# Editing a nanobody against a Sulfurimonas DUF167 protein

The target was a DUF167 domain-containing protein from Sulfurimonas sp.

Target sequence: MKAKNLKHLFYEWQGDILVLNILGTPAAKRDVVGKVKGNQLKVSVKAQPVAGRATDYMVAFLAKEFGIKISDFEVVYGRESIHKQLRIKAPKKLPKEIKYE

Starting nanobody, numbered sequentially along the chain: QVQLVESGGGLVQAGGSLRLSCVVSGSDFDIFGVGWYRQAPGKQRELVAAIAGSGNPFYVDSVKGRFTISKDNAKKTVYLQMNSLKPEDTADYFCNLGDRFNFTKQVWGQGTQVTVSS

The predicted pose of the binder on its target:
Amino acid sequence: MKAKNLKHLFYEWQGDILVLNILGTPAAKRDVVGKVKGNQLKVSVKAQPVAGRATDYMVAFLAKEFGIKISDFEVVYGRESIHKQLRIKAPKKLPKEIKYE
Amino acid sequence: QVQLVESGGGLVQAGGSLRLSCVVSGSDFDIFGVGWYRQAPGKQRELVAAIAGSGNPFYVDSVKGRFTISKDNAKKTVYLQMNSLKPEDTADYFCNLGDRFNFTKQVWGQGTQVTVSS
Repeated sequence: MKAKNLKHLFYEWQGDILVLNILGTPAAKRDVVGKVKGNQLKVSVKAQPVAGRATDYMVAFLAKEFGIKISDFEVVYGRESIHKQLRIKAPKKLPKEIKYE
Repeated sequence: QVQLVESGGGLVQAGGSLRLSCVVSGSDFDIFGVGWYRQAPGKQRELVAAIAGSGNPFYVDSVKGRFTISKDNAKKTVYLQMNSLKPEDTADYFCNLGDRFNFTKQVWGQGTQVTVSS
């Protein structure tokens, strides 16, 4: 009996779709995929937090980091919040903190 | 067209409970999540809880242990059970559906008022 609770992870795989929990920091000095905090991956972006603009900018940034198109992203919730969940189709590159399953 | 209708708000004493409902029409309810936001007078709208299409919940720290979000796929309804209510929970409550990335005009309903008296 070795089943482990994966609720501590900031991501999960649903087939080839990466479901990713994000804690956003808009109006930052740099665009960066930061460290894990609890069940969320910190992501900083330079864009201002106006009318979802920071979210659109963040997705464009992450598309480059994951080696995919912006059309491969879906916002599950939190477009107008620093707390977001994204669905990411078949990323070709991963941040060091995320493992393929 | 996507429509979201909130209901279940009202006046309640501190320590009391309310259950909010968010009925979603015109969208892929199973794929997208629903977020509950609240807005007190003079403040910015803030996310308090969300539920993914899969049913996995998220809560901000200020409501953990007091609020429970759930969904009924057959009724395309998301519920927010609010227990142990406090005066600082007083706000208009709105639900919002997730979307595909791209510029998408978000549609907000009229909300449902929750007033918690001491």

All structures and binding effects here came from models, so experiments might show something different.

## Round 1: G33F + F101K

G33F + F101K, in CDR1 and CDR3, was predicted to destabilize the complex, and the starting design remained the parent. Binder F101 had rested against target D56, V59, I70 and F73, with a backbone hydrogen bond to F73. Lysine kept none of this, plausibly because its charge suits that mostly nonpolar patch poorly. Binder F33 touched target V76 and Y77 but lacked the glycine's backbone bond to V76, so either edit could have hurt.

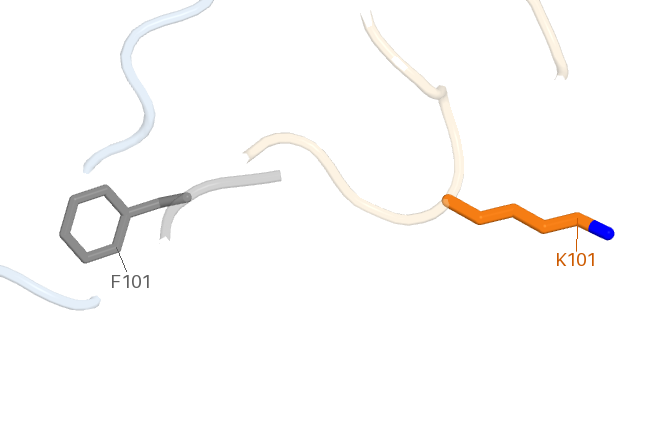
F101K with the old binder laid onto the new pose, old side chain gray and new orange, with no target residue (blue in other close-ups) near enough to draw. These views use one predicted model apiece and draw its polar contacts as dashes; the text counts only contacts that most of the models share.

## Round 2: F32N + Q106D

The model predicted that F32N + Q106D would stabilize the complex, making it the new parent. In CDR1, binder F32 had leaned on target E74, whereas the smaller, polar asparagine only grazed E74 and V76. In CDR3, binder Q106 had touched target R79, but aspartate found no consistent partner. Binder F101 also left target D56, V59 and I70. These losses do not explain the gain.

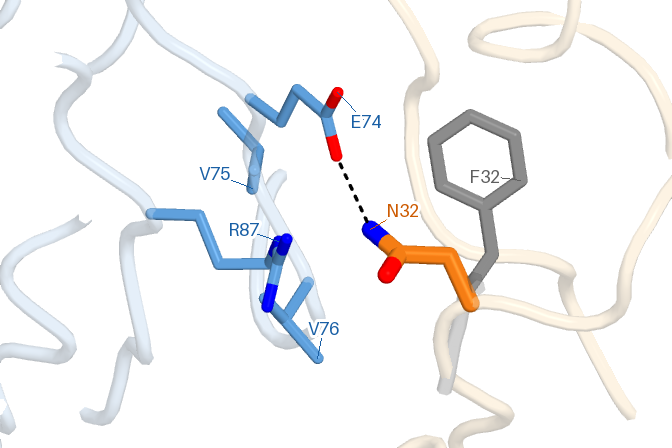
F32N beside target E74, V75, V76 and R87.

## Round 3: V34Y + F58L

V34Y + F58L was predicted to destabilize the complex greatly and was dropped. Binder F58, in CDR2, had lain against target Y77 and H83, while V34 in CDR1 only brushed target V76. The variant could not be placed reliably, so its contacts were unknown. Losing a ring beside two aromatic partners might have mattered, as might forcing tyrosine into a valine's space.

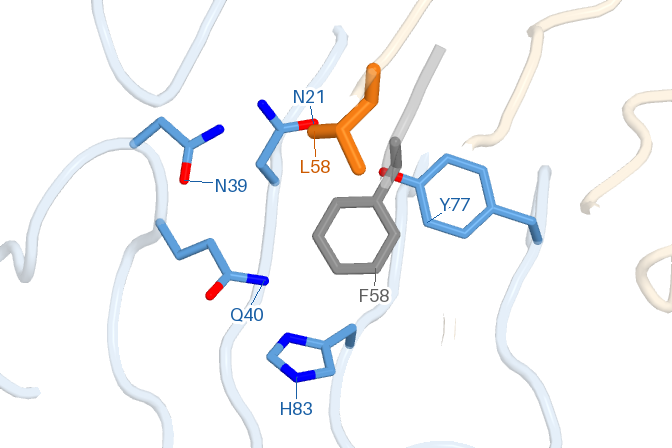
F58L with target N21, N39, Q40, Y77 and H83.

## Round 4: N32G + D99L

With N32G + D99L, predicted stability was essentially unchanged, and the parent was kept. Binder G32 gave up the asparagine's faint contacts. In CDR3, binder D99 had made a backbone hydrogen bond to target V75 and a salt bridge with R79, whereas leucine merely skimmed E74. Meanwhile, binder F103 settled against target V59 and I70, and this nonpolar contact may have offset the losses.

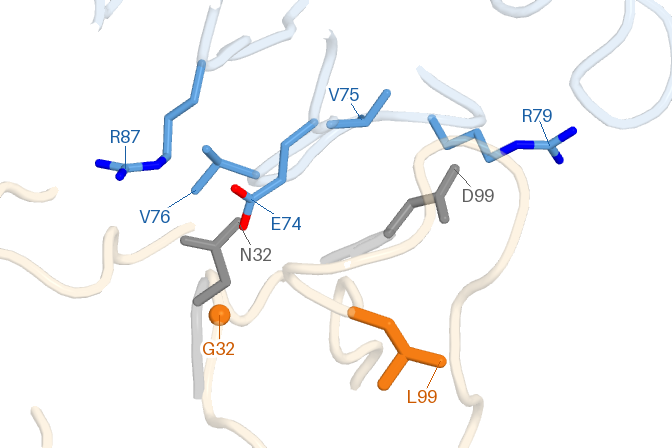
D99L and N32G near target E74, V75, V76, R79 and R87.

## Round 5: G98S + N102V

The CDR3 pair G98S + N102V was predicted to stabilize the complex and was carried forward. Binder N102 had hardly reached target R79, but valine nestled against D56, V59, I70 and F73, the patch that binder F101 had originally covered. A small hydrophobic side chain seemed a good match there, though the edits were not separated. Binder S98 lightly touched target V75 through R79, a longer stretch than glycine had.

The loop also rearranged. Binder R100 took over the backbone bond to target V75, and binder D99 traded its salt bridge with target R79 for a backbone hydrogen bond.

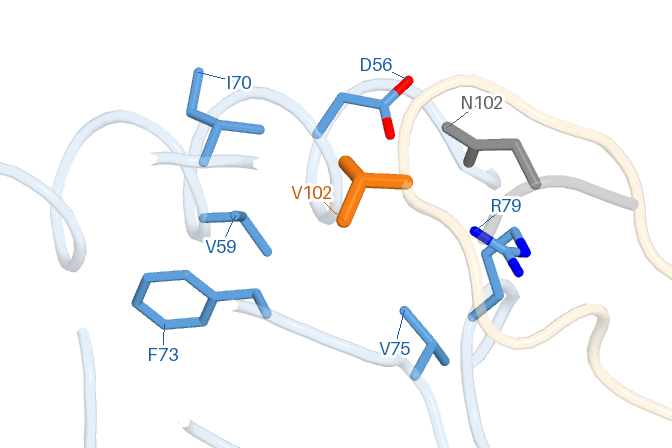
N102V with target D56, V59, I70, F73, V75 and R79, the old binder laid onto the new pose.

## Round 6: G33Y + D106M

A large predicted destabilization of the complex followed G33Y + D106M, so the parent stayed. In that parent, binder G33 bonded to the backbone of target V76, and binder D106 now formed a salt bridge with target R79, despite lying near the like charge of E80. No trustworthy binding geometry emerged for the variant. Methionine cannot form that bridge, and tyrosine may have crowded the close backbone approach.

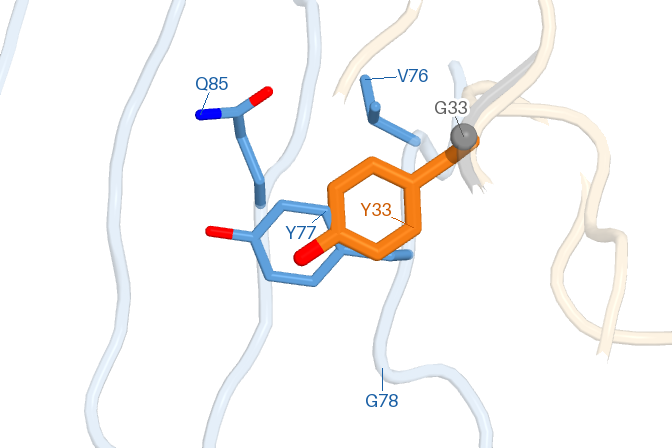
G33Y laid onto the parent's pose, with target V76, Y77, G78 and Q85.

## Round 7: F58W + F103L

F58W + F103L was predicted to destabilize the complex and was not kept. Binder W58 still met target Y77 and H83, so the larger ring found no new partner. In CDR3, binder L103 preserved the backbone hydrogen bond and side-chain contact with target D56, but lost phenylalanine's contact with I70. Leucine's shorter reach was a plausible cause, although a poorer tryptophan fit could not be excluded.

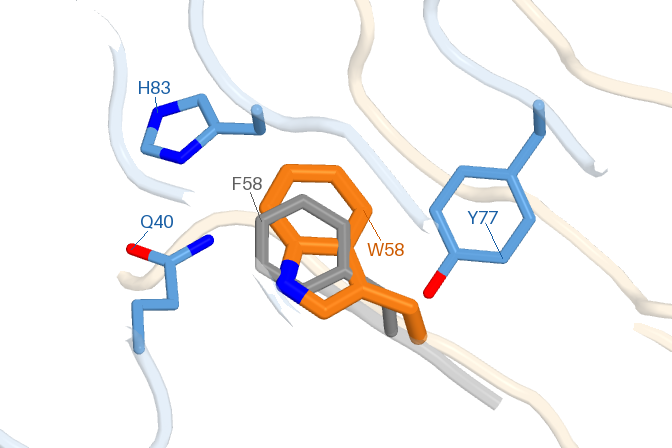
F58W beside target Q40, Y77 and H83.

## Round 8: F58T + F103Y

For F58T + F103Y, the prediction was a strongly destabilized complex, and the pair was discarded. The model could not settle on a placement. Threonine is too small to reproduce binder F58's broad contact with target Y77 and H83, while tyrosine retains the ring that binder F103 had set against target D56 and I70. Chemically, F58T was the more suspect edit.

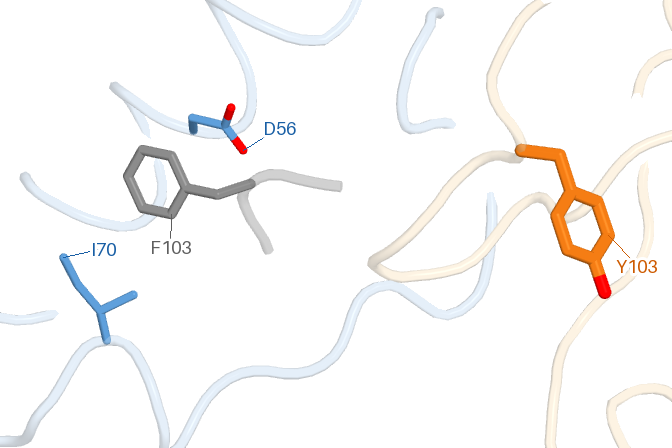
F103Y laid onto the parent's pose, next to target D56 and I70.

## Round 9: S98P + V102Y

S98P + V102Y left the parent in place, as it was predicted to destabilize the complex. Binder P98 pressed more firmly on target V75 and Y77 than serine had, and binder Y102 kept target D56, V59 and I70 but lost F73. Hydrogen bonds from binder G33 to target V76 and from binder F103 to target D56 disappeared. A rigid proline or a bulky tyrosine may have pushed the loops out of alignment.

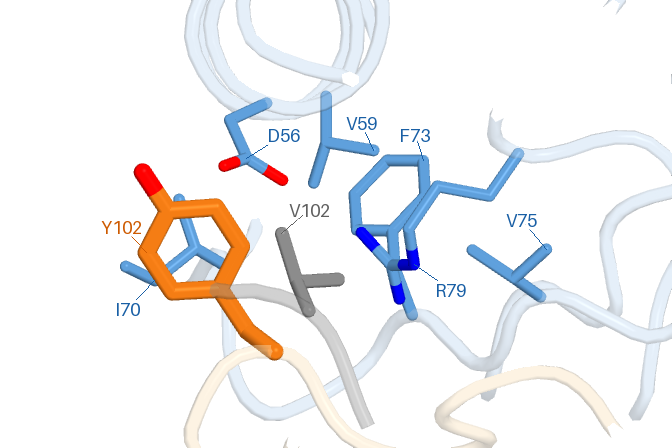
V102Y among target D56, V59, I70, F73, V75 and R79.

## Round 10: N56I + S98R

N56I + S98R was rejected after a prediction that it would severely destabilize the complex. Binder N56, in CDR2, had only a glancing contact with target E12, whereas binder S98 sat along target V75 through R79. The variant's position was too uncertain to interpret. Arginine might have been too long for that space, and would have brought positive charge near target R79.

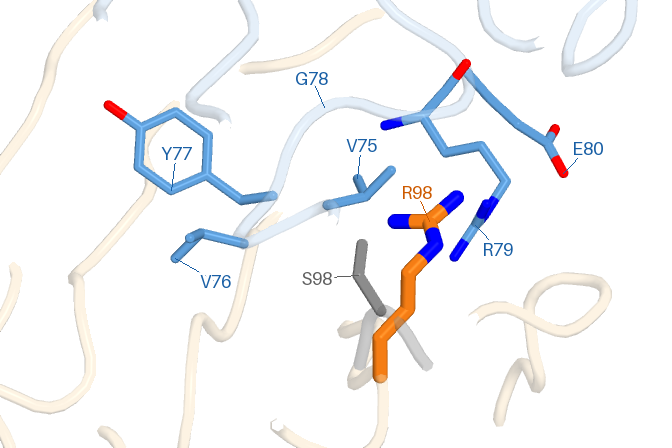
S98R laid onto the parent's pose, alongside target V75 through E80.

## Round 11: V34M + D106N

The complex was predicted to be destabilized by V34M + D106N, and neither edit was retained. Binder position 34 had no lasting target contact with either side chain. Binder N106 stayed against target R79 and hydrogen-bonded to E80, but lost the salt bridge to R79. Binder R100 also lost its bridge to target E74. The charge at binder position 106 seemed worth more than a neutral hydrogen bond, though methionine could have acted indirectly.

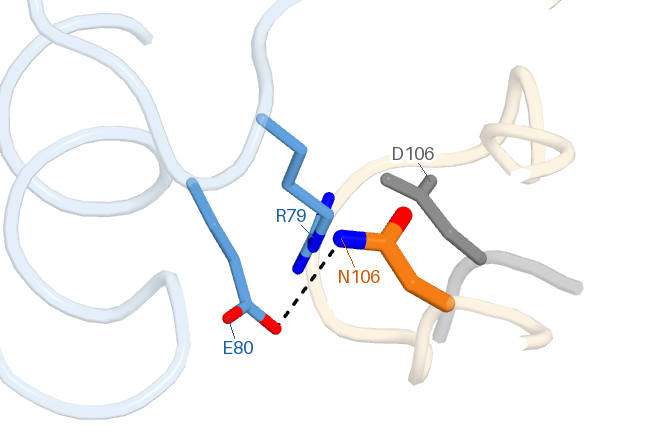
D106N beside target R79 and E80.

## Round 12: D99E + T104P

D99E + T104P, both in CDR3, was predicted to destabilize the complex sharply and went no further. Binder E99 lost the aspartate's backbone hydrogen bond to target R79, while position 104 grazed R79 both before and after. Binder R100 and F101 lost their backbone bonds to target V75 and R79 respectively, and binder V102 left target V59. Such widespread loss suggested a distorted loop, from the longer acid, the proline or both.

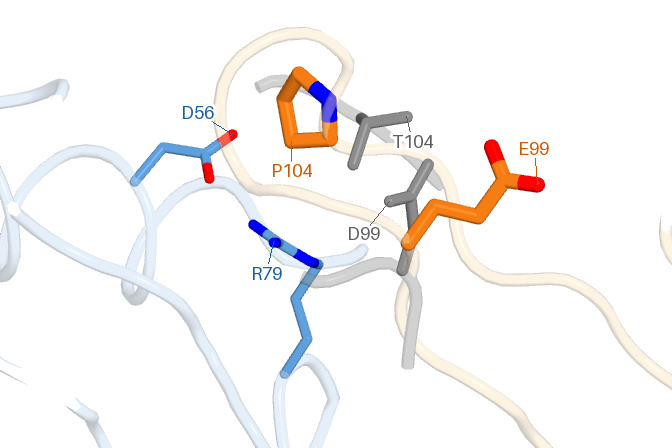
D99E and T104P with target D56 and R79.

## Round 13: A52T + F101Y

A52T + F101Y was predicted to stabilize the complex and became the parent. In CDR2, binder A52 had only brushed target V76, Y77 and Q85, whereas threonine sat firmly against V76 and Y77. Its branched side chain plausibly filled a small gap, though it was not tested alone. Binder Y101 kept the same backbone hydrogen bond to target R79. Elsewhere, binder V102 lost target I70, and binder D106 was no longer close to target E80, perhaps easing repulsion.

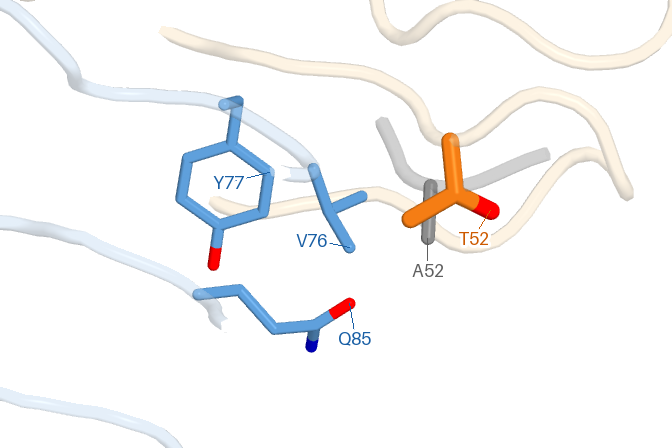
A52T beside target V76, Y77 and Q85.

## Round 14: A50M + D99Q

According to the model, A50M + D99Q would greatly destabilize the complex, so it was set aside. In CDR2, binder M50 touched target Y77 just as alanine had, and binder Q99 kept the backbone bond to target R79. Binder T104 gained hydrogen bonds to R79, but framework R45 lost its salt bridge with target E80, and binder F103 left target I70. Methionine's bulk may have shifted the fit, although the contacts did not clearly account for so large an effect.

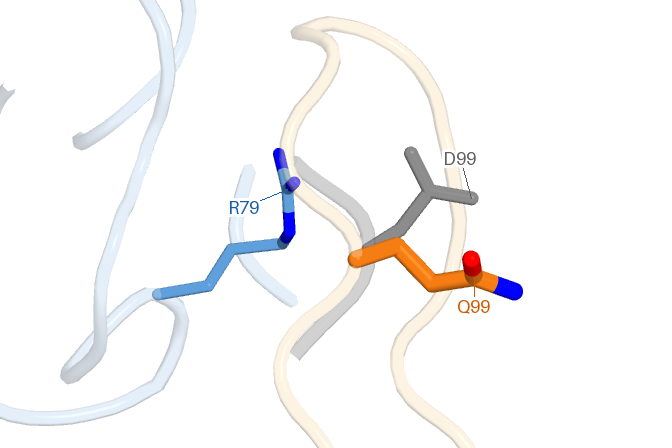
D99Q next to target R79.

## Round 15: Y101R + F103Y

Y101R + F103Y was predicted to leave the complex about as stable as before, and the parent was retained. Binder R101 kept the bond to target R79, as would be expected of a backbone interaction. Binder Y103 preserved phenylalanine's contacts with target D56 and I70, which pointed further toward F58T as the problem in round 8. New contacts, from binder S98 to target V76 and binder V102 to target D56, may have balanced a lost salt bridge between binder R45 and target E80.

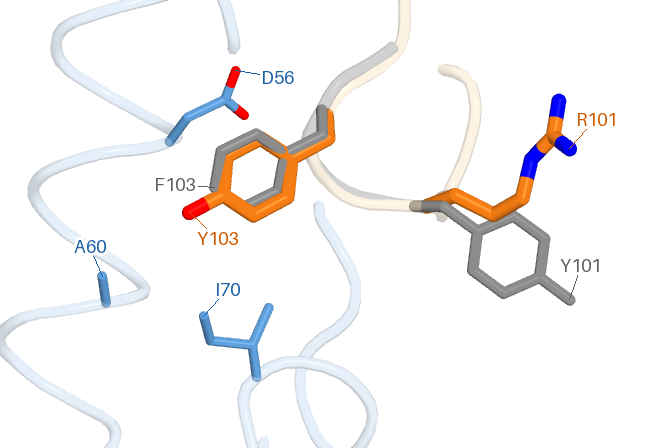
F103Y and Y101R with target D56, A60 and I70.

## Round 16: Y101R + D106E

Y101R + D106E brought a large predicted destabilization of the complex and was abandoned. Binder R101 and E106 both kept their predecessors' interactions with target R79, including the salt bridge from 106. However, framework Y37 lost target S81, and binder R45 again lost target E80. Since Y101R had been tolerated in round 15, D106E was the likelier cause. Glutamate's extra length may have displaced the neighboring framework.

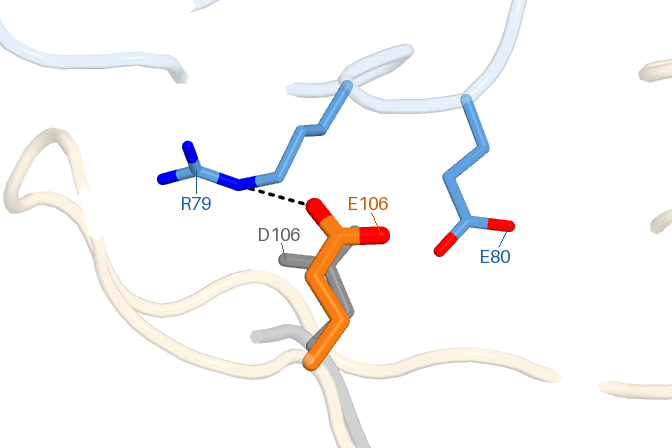
D106E beside target R79 and E80.

## Round 17: G33L + T52G

G33L + T52G was predicted to destabilize the complex drastically, leaving the parent unchanged. No dependable arrangement was found for it. Leucine added bulk where binder G33 bonded to the backbone of target V76, while glycine removed the side chain that binder T52 had placed against target V76 and Y77. Both edits thus put the same stretch of target strand at risk.

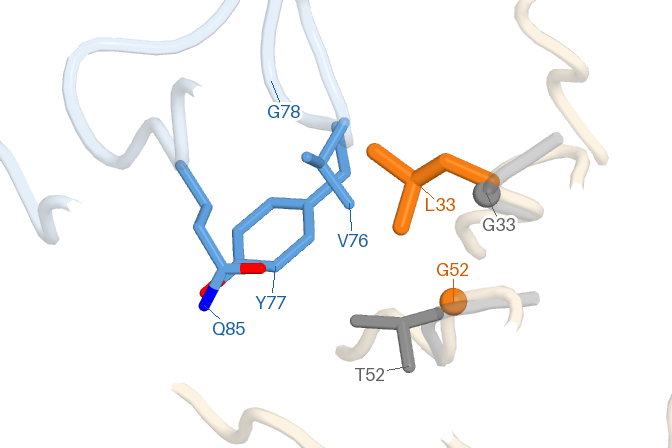
G33L and T52G laid onto the parent's pose, with target V76, Y77, G78 and Q85.

## Round 18: F58L + S98I

F58L + S98I was also predicted to destabilize the complex heavily, and it was not adopted. The model again gave no credible placement. Leucine removed the binder's ring from target Y77 and H83. Isoleucine removed the hydroxyl through which binder S98 now bonded to the backbone of target V75, and added bulk there. Either edit could have been responsible.

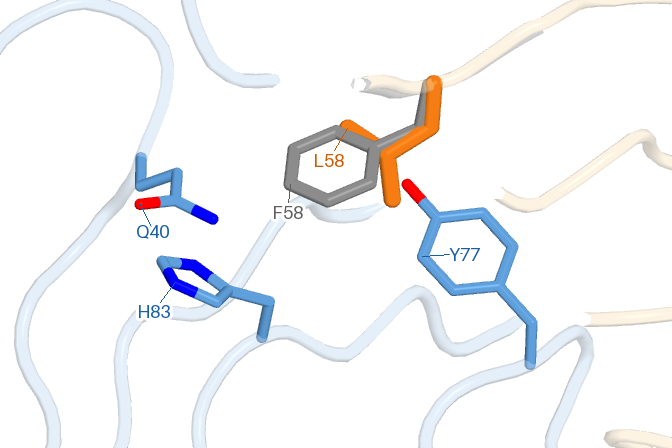
F58L laid onto the parent's pose, near target Q40, Y77 and H83.

## What the predictions favored

The best design came from round 13 and carried F32N + A52T + G98S + F101Y + N102V + Q106D. It was predicted to form a far more stable complex than the starting nanobody, with a confidently modelled interface.

Final sequence: QVQLVESGGGLVQAGGSLRLSCVVSGSDFDINGVGWYRQAPGKQRELVAAITGSGNPFYVDSVKGRFTISKDNAKKTVYLQMNSLKPEDTADYFCNLSDRYVFTKDVWGQGTQVTVSS

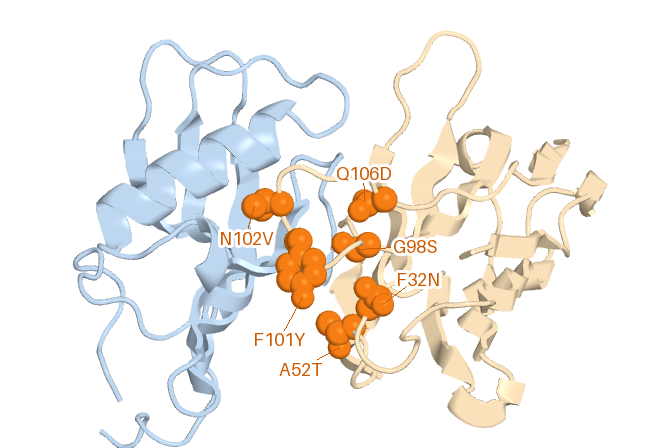
The final complex, with the target pale blue, the binder pale orange and side chains that differ from the start as orange spheres.

Because the edits came in pairs, these preferences are inferences. Along the target strand from E74 to Y77, the predictions favored close backbone pairing through binder G33 and R100, plus a small serine at 98. Around target Y77, they favored alanine at binder 50, threonine at 52 and phenylalanine at 58, which also met target H83.

The target's helical patch of D56, V59 and I70 suited a compact hydrophobic valine at binder 102 and a phenylalanine or tyrosine at 103. Target R79 took a salt bridge from a short acid, binder D106, and backbone bonds from binder positions 99 and 101, the latter tolerating quite different side chains. Framework Y37, R45, L47 and W108 covered target E80 and S81.

The predictions argued against adding bulk at binder 33 or 98, replacing F58, neutralizing or lengthening D106, and putting proline into CDR3.